A tryptophan on a β-strand was the most distinctive residue of the binding site on the target, a DUF6514 family protein from Dysosmobacter. The binder was a nanobody, numbered here sequentially along its chain. All structures and binding outcomes were computational predictions, and none was measured experimentally.

Target sequence: MEKSLAGIAWCKGNPVHYYLLTEELENELKLYGVSVSYLGETAQTRGLTLSYQGAMRLLDLLRRGTVTPVTACDVVMDWLLDQD

Starting nanobody: QVQLQESGGGLVQAGGSLRLSCATSTHLSDIEFMAWFRQAPGKEREFVAVLQLSRGNTDYANSVKNRFTISRDNAKNTVYLQMNSLKPEDTAVYYCAADTSKTGVFNIPLIDNWGQGTQVTVSS

The two are predicted to dock like this:
Amino acid sequence: MEKSLAGIAWCKGNPVHYYLLTEELENELKLYGVSVSYLGETAQTRGLTLSYQGAMRLLDLLRRGTVTPVTACDVVMDWLLDQD
Amino acid sequence: QVQLQESGGGLVQAGGSLRLSCATSTHLSDIEFMAWFRQAPGKEREFVAVLQLSRGNTDYANSVKNRFTISRDNAKNTVYLQMNSLKPEDTAVYYCAADTSKTGVFNIPLIDNWGQGTQVTVSS
């Protein structure tokens, strides 16, 4: 599983890190997830989508809202319900 | 479009120091973020440091934290990367990047203003 930094926002002067998670499946398919880290806390959701662009849109949503690990799961769930 | 030119790279012994410079074609007040990335042979380009020019916020990759410092000189339209306590694993081509989007958040995939890079080689 690869973890790559996609964006940074600042909450109360401290950085919040937004990562793309990539897992290779058999047959060269890639499965994408997201990870959010802030002040030593991490919330991640693996295996959300096969769509790179969908994962990047989710990361943009998280970053623009300065979503922290405490609320990340709620935001990801809302996103999943909109994407099906 | 912002043109970026890196300088200051070279060969240095482990434990040594270098200062990289990134000169911009525009006034720094027109830029939201200036950042440094690096790419070692056979590896993906990785984030090193970022400075939010509008607010002074900074961040660093864990691998360089407390050894590298990003700074600016508005009069020279230049951003610097001071690299101390250099290690062989810091060997890479270092790239300067600029984000002019004014969104207030740093979005790595959307960065489209890059320098050509400067080589840093740290020998053991």
């Amino acid at each position: 599983m690869e973890k790559s930094l996609a964006g940074i926002a600042w909450c109360k002067g401290n950085p919040v890190h937004y990562y793309l998670l990539t897992e290779e499946l058999e047959n060269e398919l890639k499965l994408y997830g997201v990870s959010v880290s802030y002040l030593g806390e991490t919330a991640q959701t693996r295996g959300l989508t096969l769509s790179y662009q969908g994962a990047m849109r989710l990361l943009d949503l998280l970053r623009r809202g300065t979503v922290t690990p405490v609320t990340a799961c709620d935001v990801v769930m809302d996103w999943l319900l909109d994407q099906d | 479009q912002v043109q970026l030119q890196e300088s200051g790279g070279g060969l240095v012994q482990a434990g040594g120091s270098l200062r990289l410079s990134c000169a911009t074609s525009t006034h720094l007040s027109d830029i939201e973020f200036m950042a440094w990335f690096r790419q070692a042979p056979g590896k993906e380009r990785e984030f090193v440091a970022v400075l939010q020019l509008s607010r002074g916020n900074t961040d660093y990759a864990n691998s360089v934290k407390n050894r590298f410092t990003i700074s600016r000189d508005n009069a020279k339209n230049t951003v610097y990367l001071q690299m101390n306590s250099l290690k062989p694993e810091d060997t890479a081509v270092y790239y300067c990047a600029a984000d002019t989007s004014k969104t207030g958040v740093f979005n790595i995939p959307l960065i489209d203003n890059w320098g050509q890079g400067t080589q840093v080689t740290v020998s053991s």

In the starting model, the nanobody's CDR1 and CDR2 surrounded that tryptophan, W10. CDR3 ran alongside the target strand, making backbone hydrogen bonds to A6 and I8, and reached helical residues M56 and R63. Each trial mutated the running best, initially this design, and was compared with it.

Trial 1 introduced F33N in CDR1, where the phenylalanine had rested against target W10. Once F33N was in the sequence, predicted affinity was lower. The asparagine scarcely reached W10, and binder T58 lost its hydrogen bond to that backbone, although binder Q52 gained contact. A small amide probably covered the indole less well than a ring.

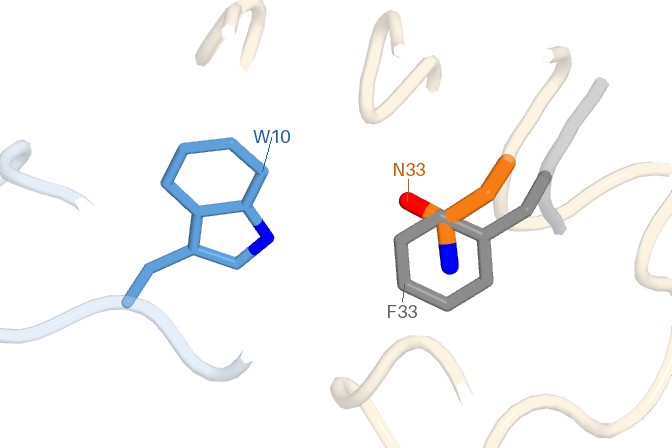
F33N beside W10, with the old side chain in gray, the new one in orange and target residues in blue. Only one of the repeated predictions is pictured each time, with dashes for its possible hydrogen bonds; the text goes by what most predictions agree on, which may be fewer bonds.

Trial 2 tested D59S in CDR2, where the aspartate had touched target I8, P15 and H17 and hydrogen-bonded to H17. The net result was essentially unaffected predicted binding, and D59 stayed. Serine kept the hydrogen bond, suggesting that a small polar group sufficed without a charge.

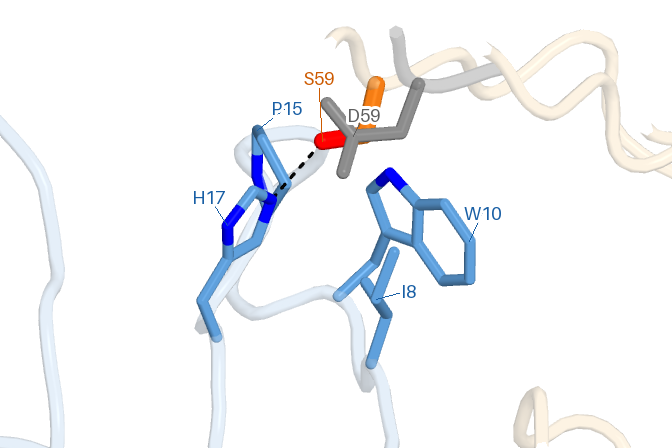
D59S with target I8, W10, P15 and H17.

Trial 3 made I108N in CDR3, where the isoleucine had lain against target L5 and A6 and paired with the A6 backbone. The mutation compromised predicted affinity. Asparagine preserved the pairing and hydrogen-bonded to the L5 backbone, but lost the nonpolar contact with L5, which was probably worth more.

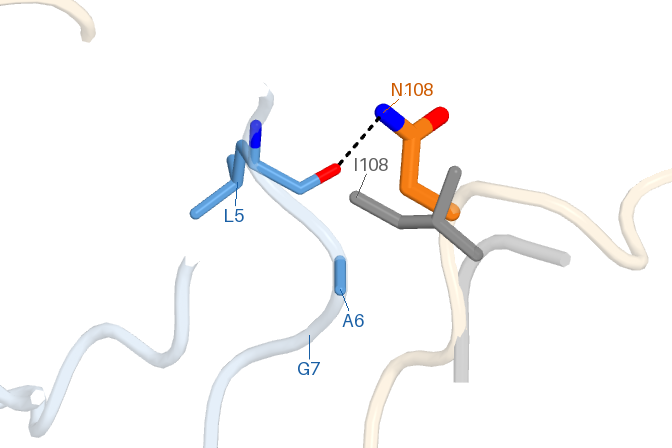
I108N with target L5, A6 and G7.

Trial 4 introduced V105P in CDR3, replacing a valine that touched target A9 and R63. Modelled engagement of the target intensified, and the variant became the running best. Proline kept these contacts and also reached R64, so it may have fitted more closely against the helix.

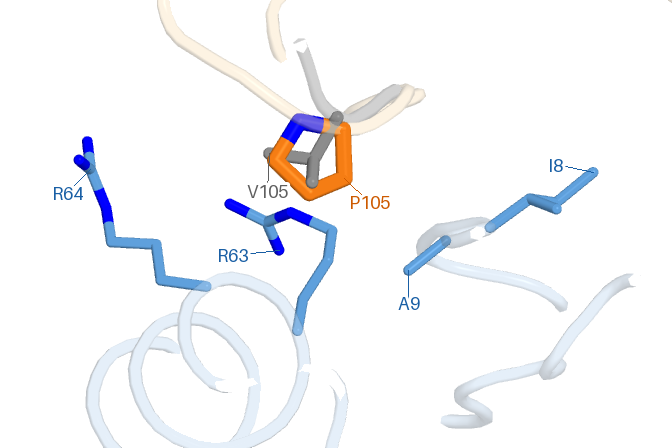
V105P with target I8, A9, R63 and R64.

Trial 5 combined F33W/T58S, changing the ring against target W10 and the CDR2 threonine hydrogen-bonded to its backbone. With both in place, predicted affinity was far lower. W33 still contacted W10, as binder D59 now did, but S58 lacked the hydrogen bond. The larger ring may have crowded the site, though neither mutation was tested alone.

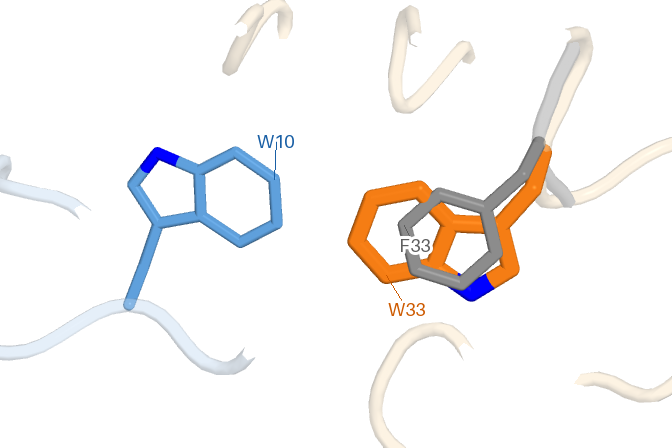
F33W beside target W10.

Trial 6 paired F33H/F106L. F33 had contacted target W10, while F106 in CDR3 had touched I8 and paired with its backbone. The outcome was improved predicted binding, and both mutations entered the running best. H33 added a hydrogen bond to W10 while retaining ring contact, and L106 preserved the I8 interactions. In CDR2, Q52 and D59 gained W10 and N57 gained G13, while D59 left I8 and T58 lost its hydrogen bond. A polar ring plausibly suited the indole, but the gain could not be assigned to either mutation.

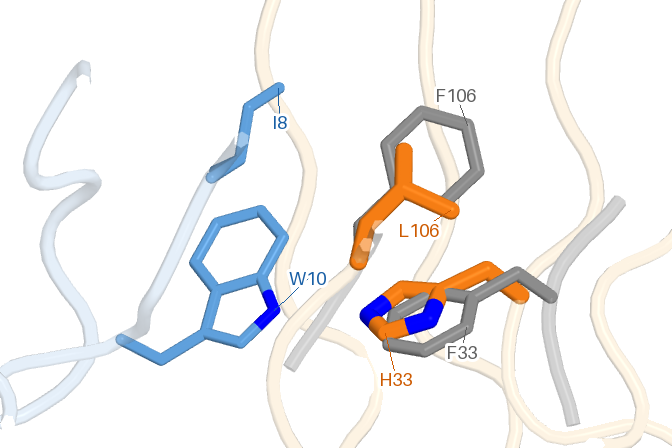
F33H/F106L with target I8 and W10.

Trial 7 tested N107M in CDR3, where the asparagine had leaned on target R63. The mutation severely compromised predicted affinity. Methionine touched D60 as well as R63, but a long nonpolar side chain was probably a poor match for these charged residues.

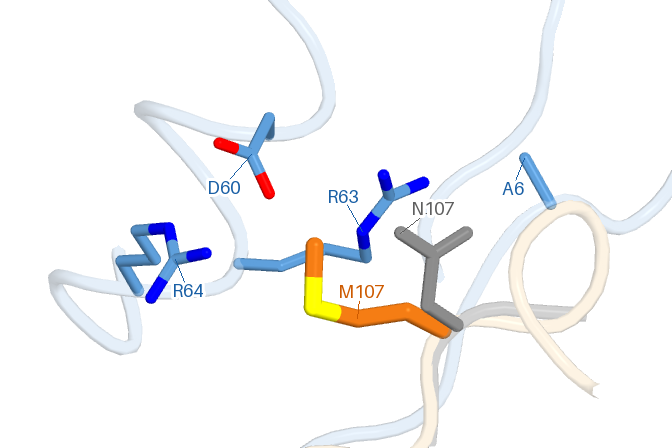
N107M with target A6, D60, R63 and R64.

Trial 8 made D59V, removing the aspartate that contacted target W10 and P15 and hydrogen-bonded to H17. Modelled engagement waned sharply. The variant could not be placed reliably on the target, so its contacts were unknown. Valine's side chain cannot hydrogen-bond to H17, a possible cause.

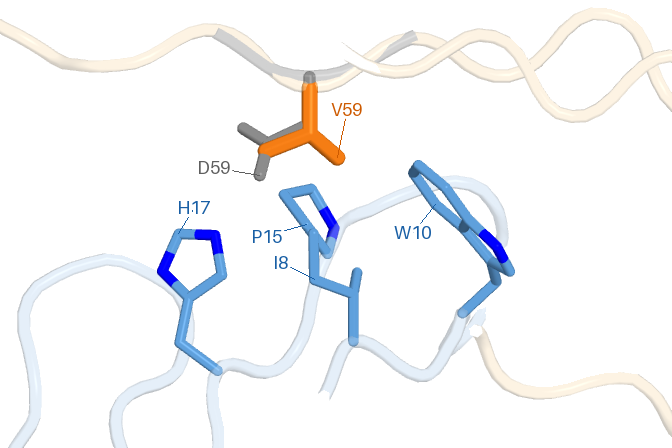
D59V laid onto the earlier design's pose, with target I8, W10, P15 and H17.

Trial 9 combined Q52Y/N57V in CDR2, where both original residues had touched target W10 and N57 had also reached G13. Once these were in the sequence, predicted affinity was lower. Both replacements still met W10, but the G13 contact disappeared. Tyrosine's bulk or valine's branching may have fitted poorly; their effects were not separated.

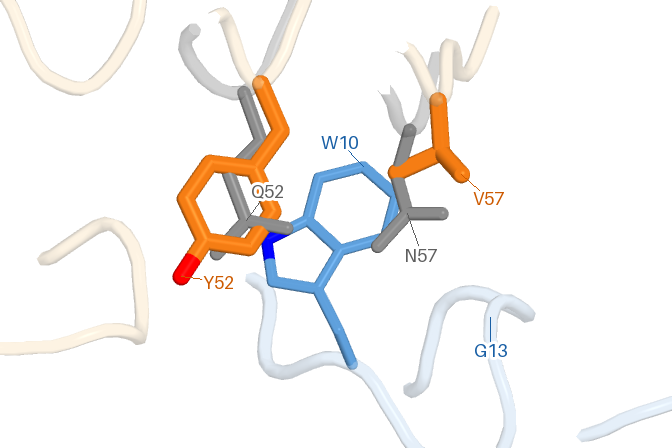
Q52Y/N57V with target W10 and G13.

Trial 10 introduced H33F/T58E. H33 had touched and hydrogen-bonded to target W10, which T58 now only grazed. The result was poorer predicted binding. E58 bonded to the W10 backbone and binder D59 lay closer against H17, but the histidine's hydrogen bond vanished, along with the Q52 and D59 contacts to W10 and the N57 contact to G13. This was consistent with a preference for H33, although T58E confounded the comparison.

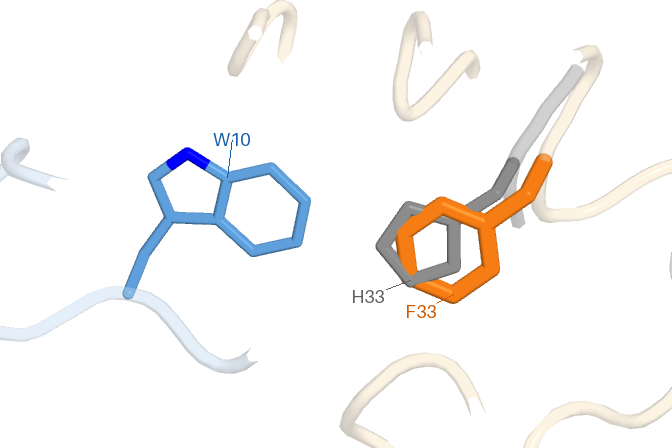
H33F beside target W10.

Trial 11 tested L106V, shortening the residue that lay against target I8 and paired with its backbone. The mutation reduced predicted affinity. Valine retained the same interactions, so the contacts did not explain the loss; it may have covered I8 less fully.

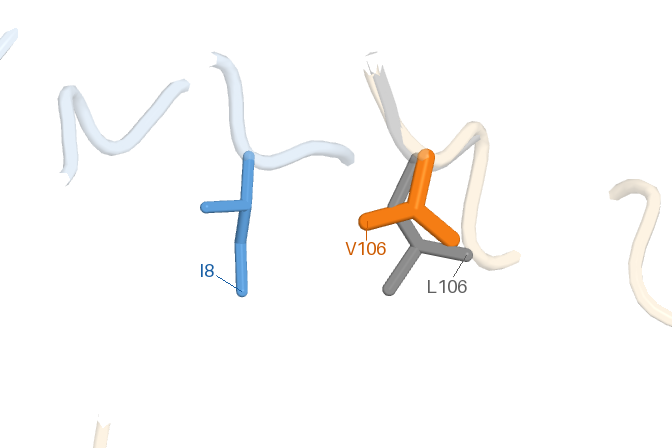
L106V beside target I8.

Trial 12 made P105T, where the proline sat against target A9 and R63. Modelled engagement strengthened, and this variant became the running best. Threonine kept these contacts and added a hydrogen bond to R63. It resembles the original valine in shape, so its hydroxyl was the likely advantage.

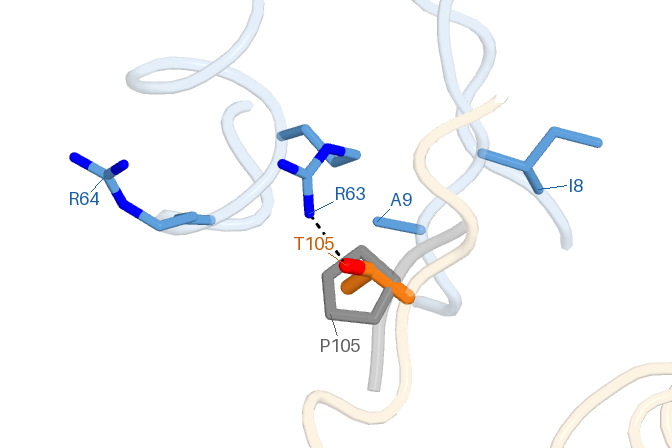
P105T with target I8, A9, R63 and R64.

Trial 13 introduced D59H at the aspartate that touched target W10 and P15 and bonded to H17. With histidine there, predicted affinity was lower. The hydrogen bond survived and contact with H17 grew, suggesting that this position needed a small side chain as well as a polar one.

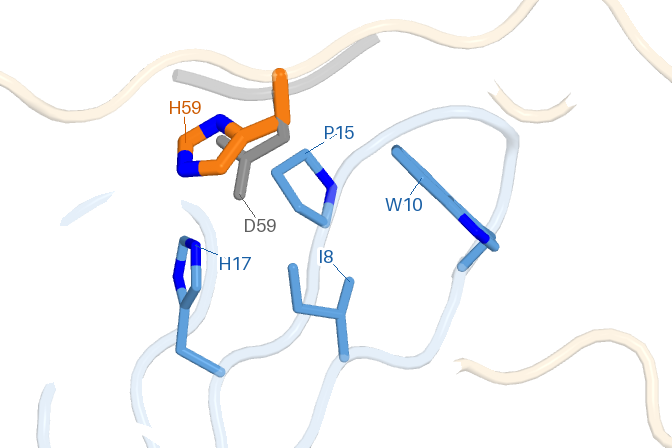
D59H with target I8, W10, P15 and H17.

Trial 14 tested T58I, at a threonine only marginally in contact with target W10. The net effect on predicted binding was negligible, and T58 stayed. Isoleucine was similarly peripheral, which probably explained the tolerance.

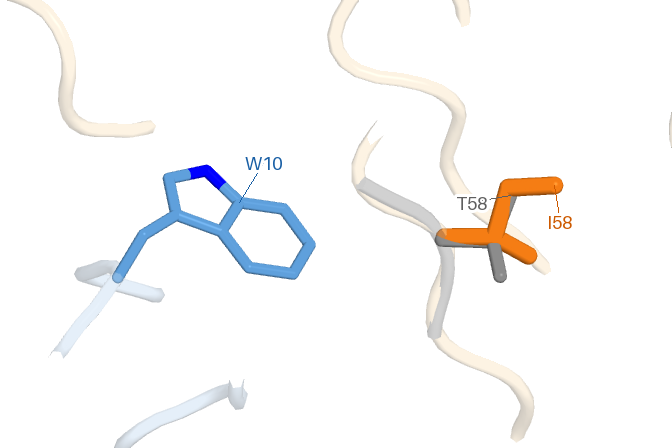
T58I near target W10.

Trial 15 made N107D, placing a charge where the asparagine met target R63. The mutation largely spared predicted affinity and was not carried forward. Aspartate formed a salt bridge with R63 but also lay near the negative D60, so attraction and repulsion may have cancelled.

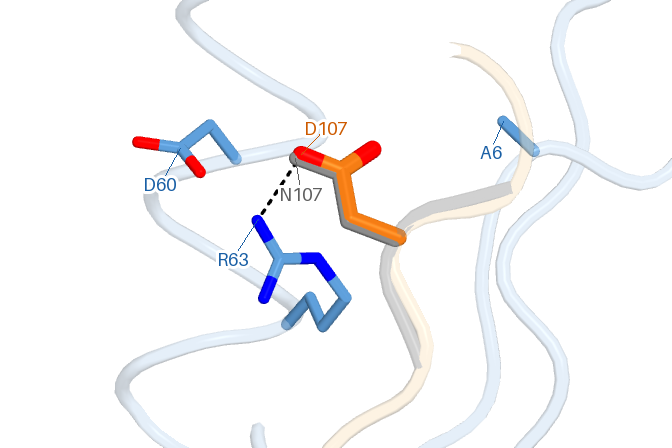
N107D with target A6, D60 and R63.

Trial 16 introduced L106Y at the leucine that contacted target I8 and its backbone. Modelled engagement waned. Tyrosine kept both interactions, leaving no clear explanation in the contacts. Taken with L106V, the result suggested that a medium-sized aliphatic residue fitted best.

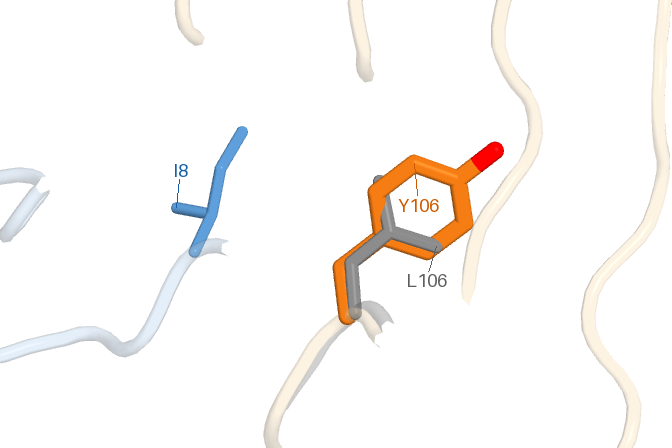
L106Y beside target I8.

Trial 17 tested N57P, where the asparagine touched target W10 and G13. With proline in the sequence, predicted affinity was about the same, and N57 stayed. Proline retained only the W10 contact, implying that touching G13 mattered little.

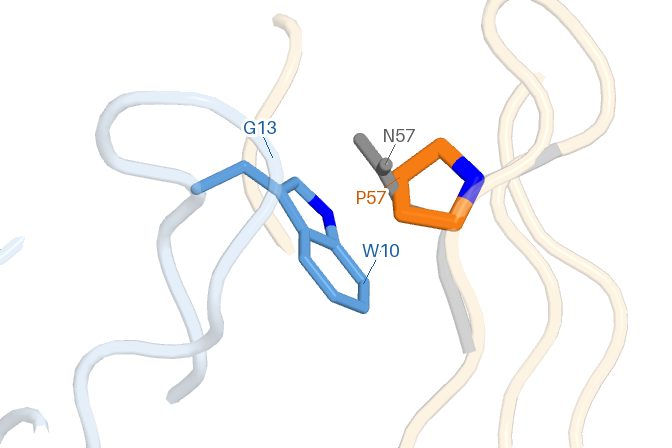
N57P with target W10 and G13.

The best design overall came from trial 12 and carried F33H/V105T/F106L relative to the start. It was predicted to bind far better than the starting nanobody, and its interface was modelled with confidence.

Final nanobody: QVQLQESGGGLVQAGGSLRLSCATSTHLSDIEHMAWFRQAPGKEREFVAVLQLSRGNTDYANSVKNRFTISRDNAKNTVYLQMNSLKPEDTAVYYCAADTSKTGTLNIPLIDNWGQGTQVTVSS

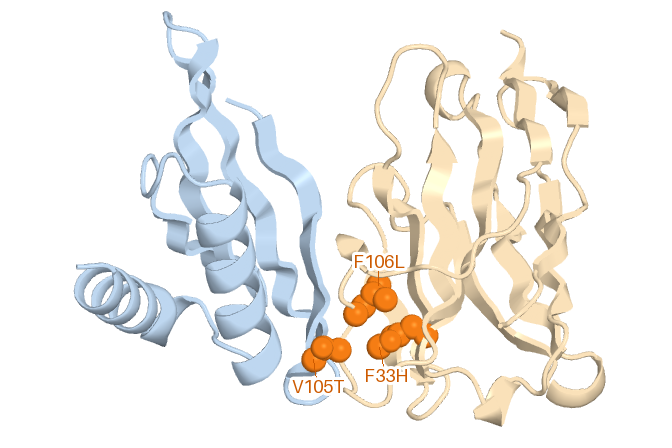
The final complex, with the target in pale blue, the binder in pale orange and side chains differing from the start as orange spheres.

The predictions favored a binder that enclosed target W10 and paired its CDR3 backbone with A6 and I8. At binder position 33 they favored a modest ring, apparently a hydrogen-bonding histidine, although that gain was never isolated. Position 59 needed a small polar partner for H17, either aspartate or serine. Along the strand, leucine at 106 suited I8 and isoleucine at 108 suited L5 and A6. Facing R63, threonine was preferred at 105, and asparagine or aspartate at 107. Binder F47, V50 and P109 supplied nonpolar contacts but were not varied, while 57 and 58 each tolerated a substitution.

The predictions argued against asparagine at 33 or 108, valine or histidine at 59, valine or tyrosine at 106, and methionine at 107, as well as the combinations F33W/T58S, Q52Y/N57V and H33F/T58E. Added contacts alone did not raise predicted affinity; side-chain size and polarity had to suit the neighboring target residues.